# An antibody Fv against a WYL domain-containing protein

The starting design was an antibody Fv modelled against a WYL domain-containing protein from Micrococcales. All structures here, and every gain, loss or neutral effect, were computed rather than measured.

Target: MQHSVTAAPYRHVARVRGHAPAEEVAVQVPPQVGRVEEDREPGWCVLVAGADRLDAIAVHVAMLGYEAEVLEPEELRTVAAGLGRRLTAMGTGGGGTT

Starting design: VH: EVQLVESGGGLIQPGGSLRLSCAASGLTISDYQMSWVRQAPGKGLEWVSVITGGSVTLYADSVKGRFTISRDNSKNTLYLQMNSLRAEDTAVYYCARQEFFFDSWGQGTLVTVSS VL: DIQMTQSPSSLSASVGDRVTITCQASQDIGEYLNWYQQKPGKAPKLLIYDASKLHTGVPSRFSGSGSGTDFTFTISSLQPEDIATYYCQQAFKYPVTFGQGTRLEIK

Computed backbone of the complex, before any changes:
């Protein structure tokens, strides 16, 4: 008997706190990506998202358009920061390093 | 070992109410997203409702306003309160854990809504 | 709502045959497509998630492919225990929706 309680289907599961009501965000998150929980503070939520790649999670969160903070894993903070740098470079002329 | 056991189905007249229960063992129901999925006799599967690990709930349009999903964490039990039942609500009702997809299902409980 | 249309509605094949079932979504769902097997009188069982990934413990004769709107489920060599109804299911948005099912029988 195989069961997923002890084994996750995805390599990474992240928790990200967002400045938006849980009900509003839950409608926008694909069921296959994750779920949304209420935060203790009204107007905030926690997204629990899974993927085989951390940058896929970072992209999903960025596309939701709310202020957000990575709770876990710590490696997702680094991935999100790197993505932000690449996006900034793309928008200012393709990585204008000299 | 995960088990989900539904109960509370039966024969009811249109306009009546029933509460379905799904008792869980081998998992803590509050840690997961939980759904009800139904199947009319000889027909396909239809998602009904979901509750997250918190208190966020979503419903299919066909049941919104009539059905309420809930849980009692102290009893490790998921519920579906069904009000204003209609003939088209006749189905086997499954509870399922939805951690990205429906990976654990109960055996189902039959609800028959008939005059 | 996203509508899922399966083909064929039923089929009959011999042990050892390659079986193919298709599923079409009414809009682009990326790869957020799952396949379930349901035997008579039993609850559905997940076989494939994310269009092509085998769930734990599922025999390798089962496979899936596709993205966007067109998806394919294949049994490479049909076995007697594969008699069931097969459903596709999109998990791109709520309400999650299922195909109408494909009934598979052995000749």
């Amino acid at each position: 008997m195989q069961h997923s309680v002890t084994a996750a289907p995805y390599r990474h599961v992240a928790r990200v706190r967002g400045h938006a009501p849980a009900e509003e965000v839950a409608v926008q998150v694909p069921p296959q990506v994750g779920r949304v929980e209420e935060d203790r503070e009204p107007g905030w939520c926690v997204l629990v998202a899974g993927a085989d790649r951390l940058d896929a999670i970072a992209v999903h969160v960025a596309m939701l358009g709310y202020e957000a903070e990575v709770l876990e894993p710590e490696e997702l903070r680094t991935v999100a920061a790197g993505l932000g740098r690449r996006l900034t470079a793309m928008g200012t002329g393709g990585g204008g390093t000299t | 070992e995960v088990q989900l056991v539904e109960s509370g189905g039966g024969l009811i007249q249109p306009g009546g109410s029933l509460r379905l229960s799904c008792a869980a063992s081998g998992l803590t129901i509050s840690d997961y997203q939980m759904s009800w999925v139904r199947q009319a006799p000889g027909k396909g599967l239809e998602w009904v409702s979901v509750i997250t690990g918190g208190s966020v709930t979503l419903y299919a349009d066909s049941v919104k306003g009539r059905f309420t999903i809930s849980r009692d964490n102290s009893k490790n039990t998921l519920y579906l309160q069904m009000n204003s039942l209609r003939a088209e609500d006749t189905a086997v009702y499954y509870c399922a854990r939805q951690e990205f997809f429906f990976d654990s299902w109960g055996q189902g409980t039959l609800v028959t809504v008939s005059s | 709502d996203i509508q899922m249309t399966q083909s064929p509605s039923s089929l009959s094949a011999s042990v050892g045959d390659r079986v193919t079932i298709t599923c079409q979504a009414s809009q682009d769902i990326g790869e957020y497509l799952n396949w379930y097997q349901q035997k008579p009188g039993k609850a559905p069982k997940l076989l494939i998630y994310d269009a092509s990934k085998l769930h734990t413990g599922v025999p390798s004769r089962f496979s899936g492919s596709g993205s966007g709107t067109d998806f394919t489920f294949t049994i490479s060599s049909l076995q007697p225990e594969d008699i069931a109804t097969y459903y596709c299911q999109q998990a791109f948005k709520y309400p999650v929706t299922f195909g109408q099912g494909t009934r598979l029988e052995i000749k």

Residues are numbered sequentially along each chain, not by an antibody scheme.

The light chain sat over the target loops containing P9–Y10 and P30–V33. Light-chain N34, D50 and the A91 backbone hydrogen-bonded to target Q32, while light-chain Y32 lay against target P30, Q32 and V33. Light-chain Y94 and V96 covered target P31, Y49 and D50 met target Y10, and K53 formed a salt bridge with target D52.

Heavy-chain F100 spanned both loops. Along the adjoining target strand, heavy-chain Q33 and E99 met R35, and heavy-chain T52 and S55 hydrogen-bonded to the V36 backbone and E38, respectively.

## The target's Q32 loop and R35 strand

Light-chain N34T was predicted to weaken binding and was dropped. Asparagine had hydrogen-bonded to target Q32, whereas threonine only grazed it. The shorter, branched side chain probably could not place its hydroxyl where the amide had reached.

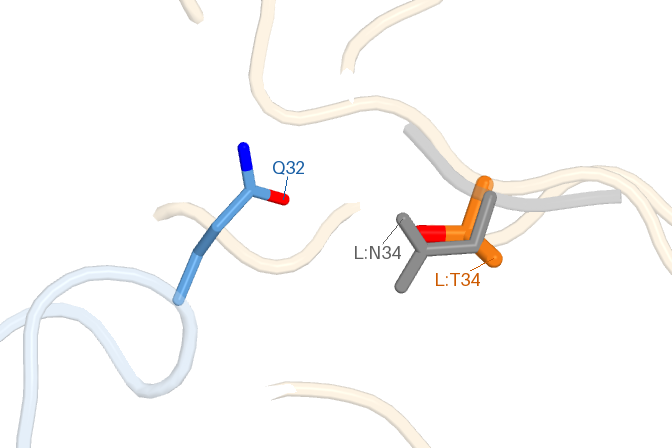
Light-chain N34T beside target Q32, with the old side chain in gray, the new one in orange and the target in blue. The close-ups each come from a single predicted structure, whose polar contacts are dashed; some don't hold up in repeat predictions, and the text doesn't count them.

Heavy-chain Q33L with light-chain Y32G gave a large predicted loss. The glutamine had rested on target R35, and the tyrosine had covered target P30, Q32 and V33 while hydrogen-bonding to H60. The mutant could not be placed reliably on the target, so its contacts were unknown, and neither mutation could be blamed alone.

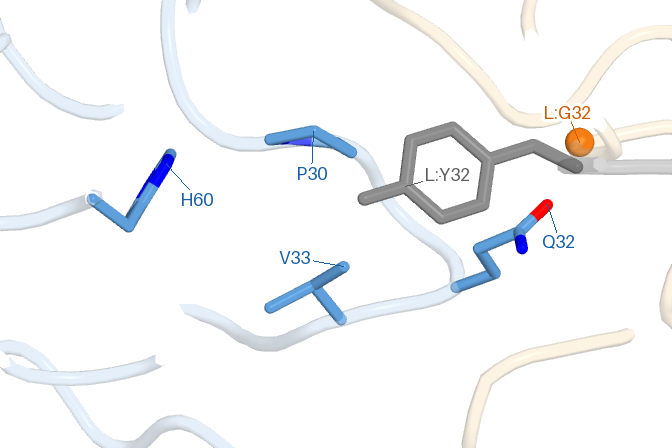
Light-chain Y32G with target P30, Q32, V33 and H60.

Heavy-chain D31L was computed to be neutral and was not kept. Aspartate had scarcely met target R35; leucine hydrogen-bonded to it through the backbone, which requires no particular side chain. Heavy-chain V56 also gained contact with target E23, but these additions brought no net benefit.

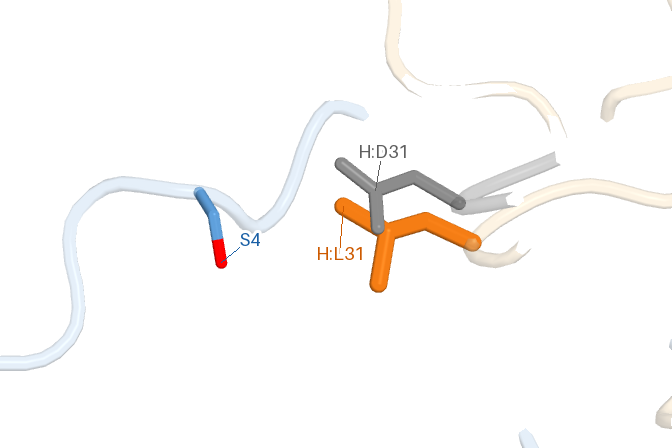
Heavy-chain D31L near target S4.

Heavy-chain T52Q was predicted to strengthen binding, and this mutant became the baseline. Glutamine kept threonine's hydrogen bond to the target V36 backbone and added packing against target R35. Next door, heavy-chain G53 gained a backbone-to-backbone hydrogen bond with V36. The longer polar side chain seemed to seat CDR-H2 more snugly along the strand.

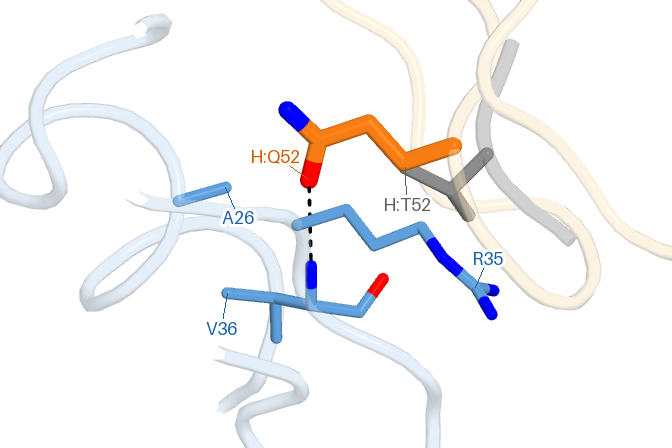
Heavy-chain T52Q with target A26, R35 and V36.

On this baseline, light-chain Y32L was inferior by the score. Leucine retained the tyrosine's contacts with target P30 and Q32 but missed V33, and heavy-chain F100 lost its contact with target G34. Hydrophobicity alone apparently could not replace the reach and flat face of the ring.

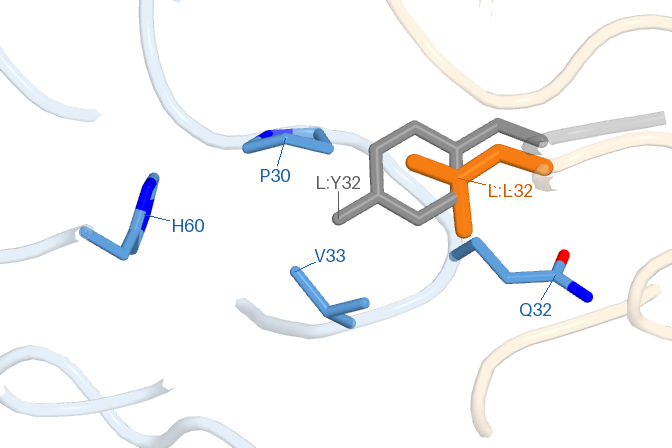
Light-chain Y32L with target P30, Q32, V33 and H60.

Combining heavy-chain T57P with light-chain Y32L was computed to be strongly unfavorable. Leucine reached target P30, Q32 and V33 this time, while proline gave up threonine's faint contact with target E23. The Fv shifted: heavy-chain Q52 and S55 lost their hydrogen bonds to the strand, and heavy-chain F100 left target P9, although F101 gained target Q32. Proline may have distorted CDR-H2, adding to the cost already seen for Y32L.

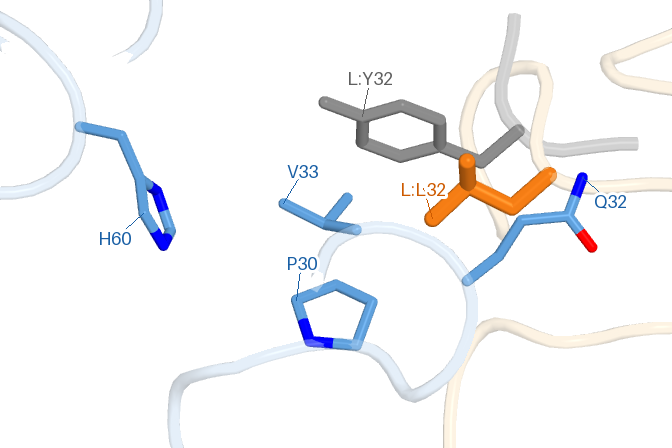
The light-chain Y32L site of the double mutant, with target P30, Q32, V33 and H60.

## The target's N-terminal segment and P31

Heavy-chain Y32D together with light-chain Y94A produced a predicted loss. The heavy-chain tyrosine had packed against and hydrogen-bonded to target H3, whereas aspartate found no lasting partner. The light-chain tyrosine had covered target P31, which alanine hardly reached. Aromatic rings pair well with histidine and proline, so either removal could have mattered.

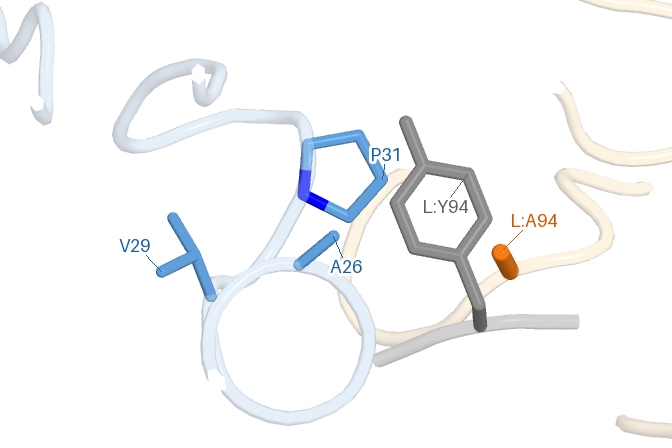
Light-chain Y94A with target A26, V29 and P31.

Heavy-chain D31E left predicted binding about the same and was not adopted. In this baseline, D31 already hydrogen-bonded to target R35 through its backbone, and glutamate did likewise. Taken with the neutral leucine mutant, this suggested that the side chain mattered little.

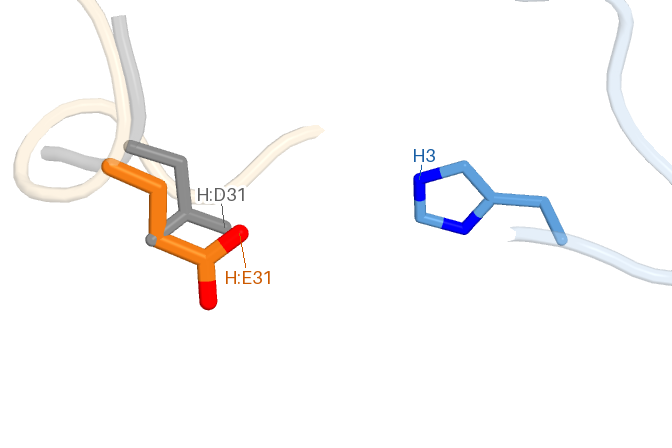
Heavy-chain D31E near target H3.

The mutant carrying heavy-chain E99H and light-chain Y94M was inferior by the score. E99 had no persistent target contact in this baseline, and histidine added one with target A8. Methionine lay on target P31, as tyrosine had. The contacts did not explain the loss, and the mutations were not tested separately.

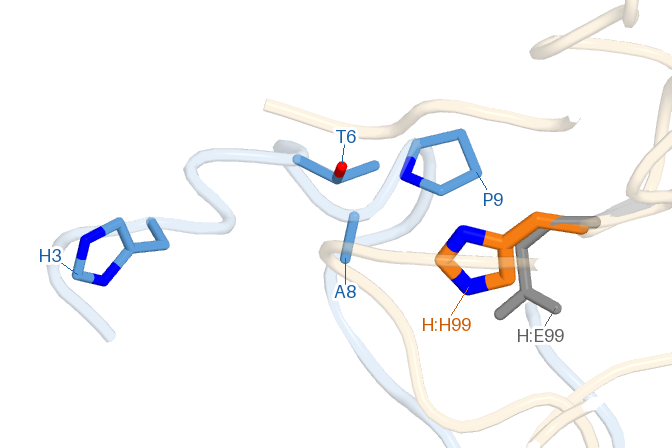
Heavy-chain E99H with target H3, T6, A8 and P9.

## CDR-H2 and the light-chain loops

Heavy-chain G53R was predicted to weaken binding sharply. Glycine's backbone hydrogen bond with target V36 disappeared. Arginine packed against target E37 and formed a salt bridge with it, but also brought its positive charge close to target R15 and R35. Repulsion and the lost backbone pairing probably outweighed the new bridge.

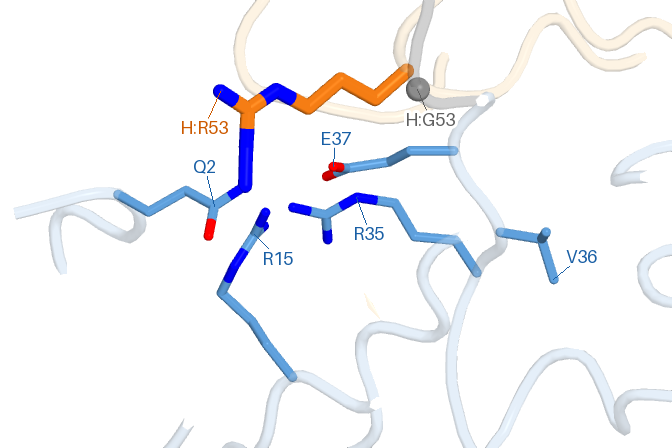
Heavy-chain G53R among target Q2, R15, R35, V36 and E37.

Light-chain F92S was level with the baseline by the score and was not retained. Both phenylalanine and serine only brushed target P30 and P31. Unlike the ring of light-chain Y32, this one appeared to contribute little to the interface.

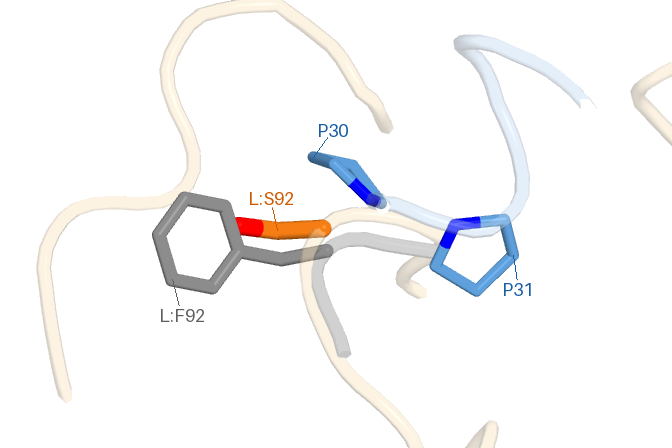
Light-chain F92S beside target P30 and P31.

Pairing heavy-chain S55G with light-chain Y32L led to a large predicted loss. Glycine had no hydroxyl to replace serine's hydrogen bond to target E38, and heavy-chain G53 lost its backbone bond with target V36. Leucine held target P30 and Q32 but not V33. The loss exceeded that of Y32L alone, suggesting an added cost from loosening CDR-H2.

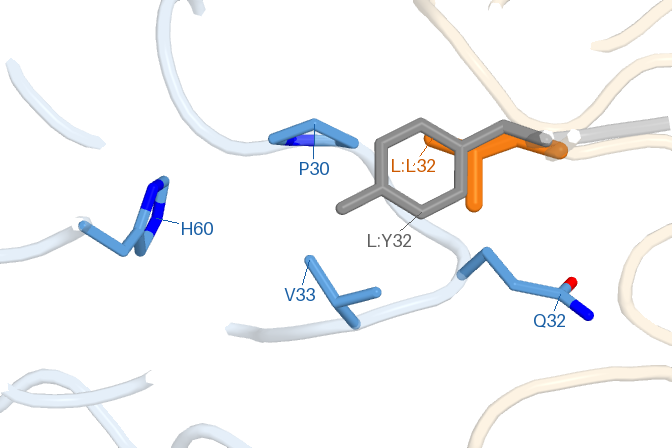
Light-chain Y32L, here paired with heavy-chain S55G, near target P30, Q32, V33 and H60.

## CDR-H3, CDR-L3 and the strand edge

Heavy-chain F100G was computed to be unfavorable. Phenylalanine had nestled among target P9, Y10, Q32, V33, G34 and G50, while glycine merely skimmed P31 and Q32. The backbone bond from heavy-chain D31 to target R35 also went. Removing the ring likely left the space between the target loops unfilled.

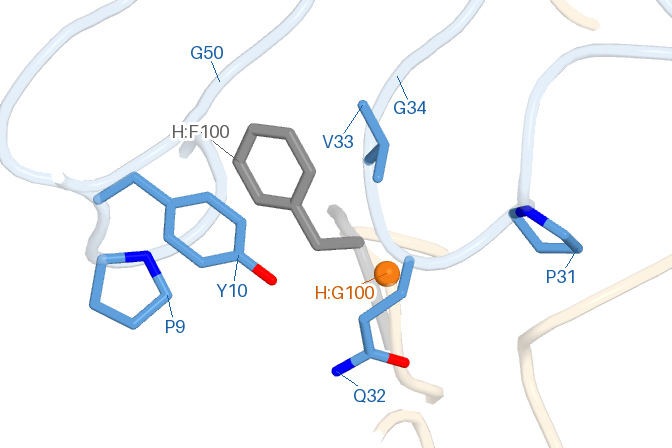
Heavy-chain F100G with target P9, Y10, P31, Q32, V33, G34 and G50.

Light-chain A91G and F92N together gave a predicted gain and joined heavy-chain T52Q in the baseline. Glycine kept the backbone hydrogen bond with target Q32 but shed alanine's packing there. Asparagine, like phenylalanine, only grazed target P30 and P31. Heavy-chain F101 gained contact with target Q32 and light-chain Y49 with target Y10, while light-chain Y32 lost target P30. Less bulk in CDR-L3 may have let neighboring residues settle closer, though neither mutation was isolated.

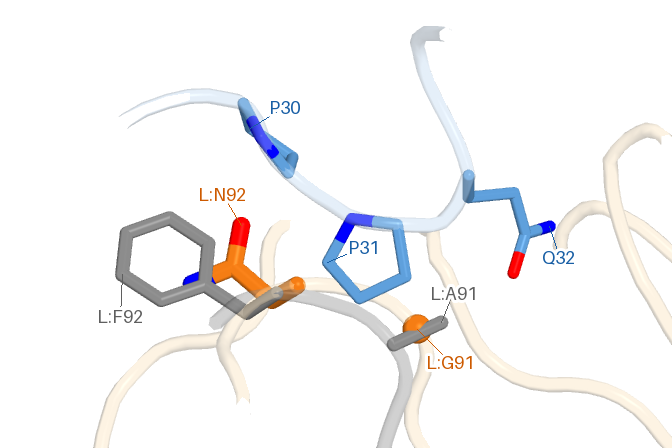
Light-chain A91G and F92N with target P30, P31 and Q32.

Heavy-chain S55T made no appreciable difference to predicted binding, and serine stayed. Threonine preserved the side-chain hydrogen bond to target E38, though serine's backbone bond to it was lost, as was light-chain Y49's packing on target Y10. Keeping a hydroxyl facing the carboxylate seemed sufficient.

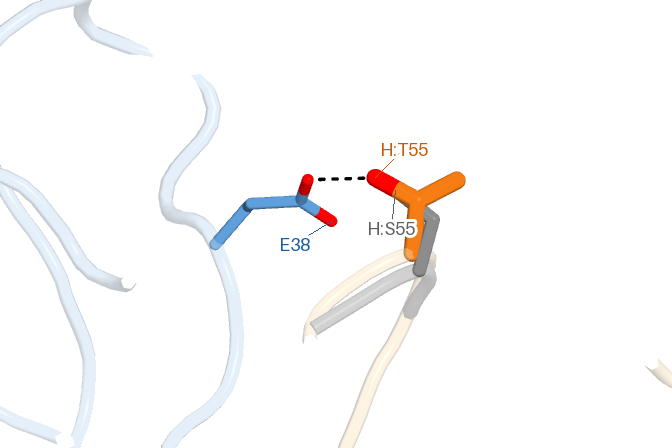
Heavy-chain S55T beside target E38.

Heavy-chain F100D was far inferior by the score. Of the ring's broad footprint, aspartate kept only target Q32, and the Fv moved. Heavy-chain D31 and E99 lost their bonds to target R35, and heavy-chain Q33 its bond to the target G34 backbone. New contacts from heavy-chain V56 to target A22 and E37, and from T57 to target E23, did not compensate. Placing a charge in this largely nonpolar site probably cost more than emptying it with glycine.

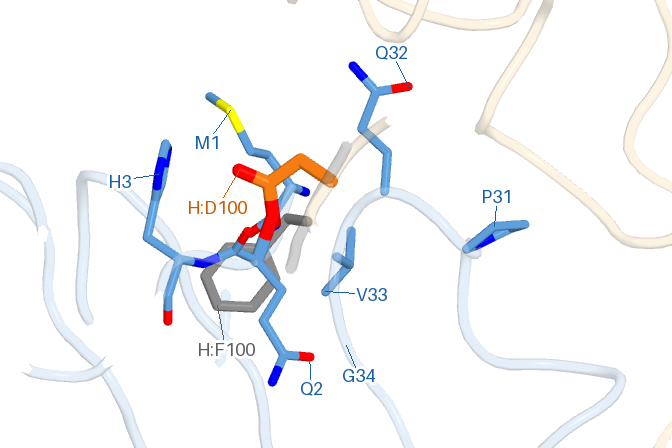
Heavy-chain F100D with target M1–H3 and P31–G34.

Heavy-chain E99D was computed to be neutral and was not carried forward. In this baseline glutamate formed a salt bridge with target R35; the shorter aspartate lost it and only brushed target P9. The bridge had come and gone between baselines and apparently contributed little.

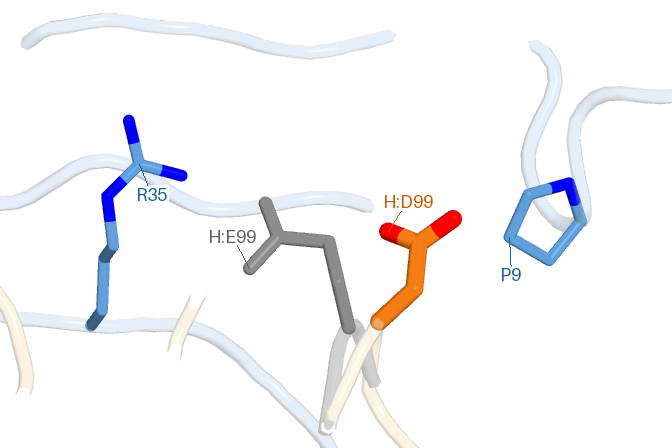
Heavy-chain E99D with target P9 and R35.

## The whole interface

The best design carried heavy-chain T52Q and light-chain A91G and F92N. It was far superior to the start by the score, and its interface was predicted with confidence.

Final design: VH: EVQLVESGGGLIQPGGSLRLSCAASGLTISDYQMSWVRQAPGKGLEWVSVIQGGSVTLYADSVKGRFTISRDNSKNTLYLQMNSLRAEDTAVYYCARQEFFFDSWGQGTLVTVSS VL: DIQMTQSPSSLSASVGDRVTITCQASQDIGEYLNWYQQKPGKAPKLLIYDASKLHTGVPSRFSGSGSGTDFTFTISSLQPEDIATYYCQQGNKYPVTFGQGTRLEIK

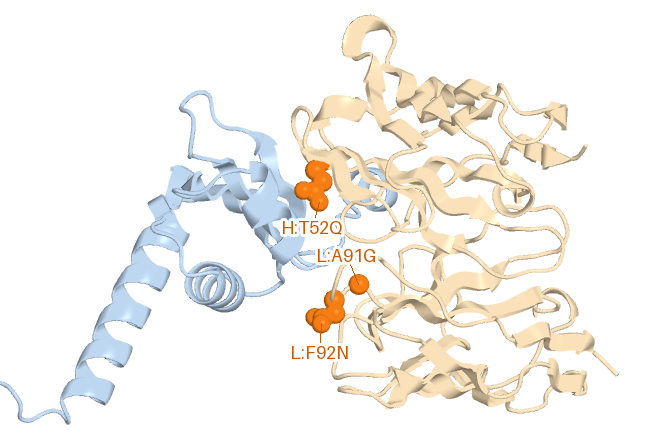
The final complex, with the target in pale blue, the Fv in pale orange and side chains that differ from the start as orange spheres.

Over the target loops, the predictions favored aromatic rings at heavy-chain 100 and light-chain 32, and an amide at light-chain 34 to reach target Q32. They also preferred the light-chain G91–N92 pair, which kept the backbone bond to Q32. Light-chain Y94 on target P31 looked worth preserving, although it was changed only in double mutants.

Along the target strand, they favored glutamine at heavy-chain 52 against R35 and V36, glycine at 53 for backbone pairing, and a small hydroxyl side chain at 55 facing target E38. Heavy-chain 31 and light-chain 92 were tolerant, and heavy-chain 99 accepted either acid.

The predictions argued against shrinking the key rings, putting an acid at heavy-chain 100, or bringing a bulky positive side chain near target R15 and R35. Less certainly, they also disfavored proline at heavy-chain 57 and glycine at 55.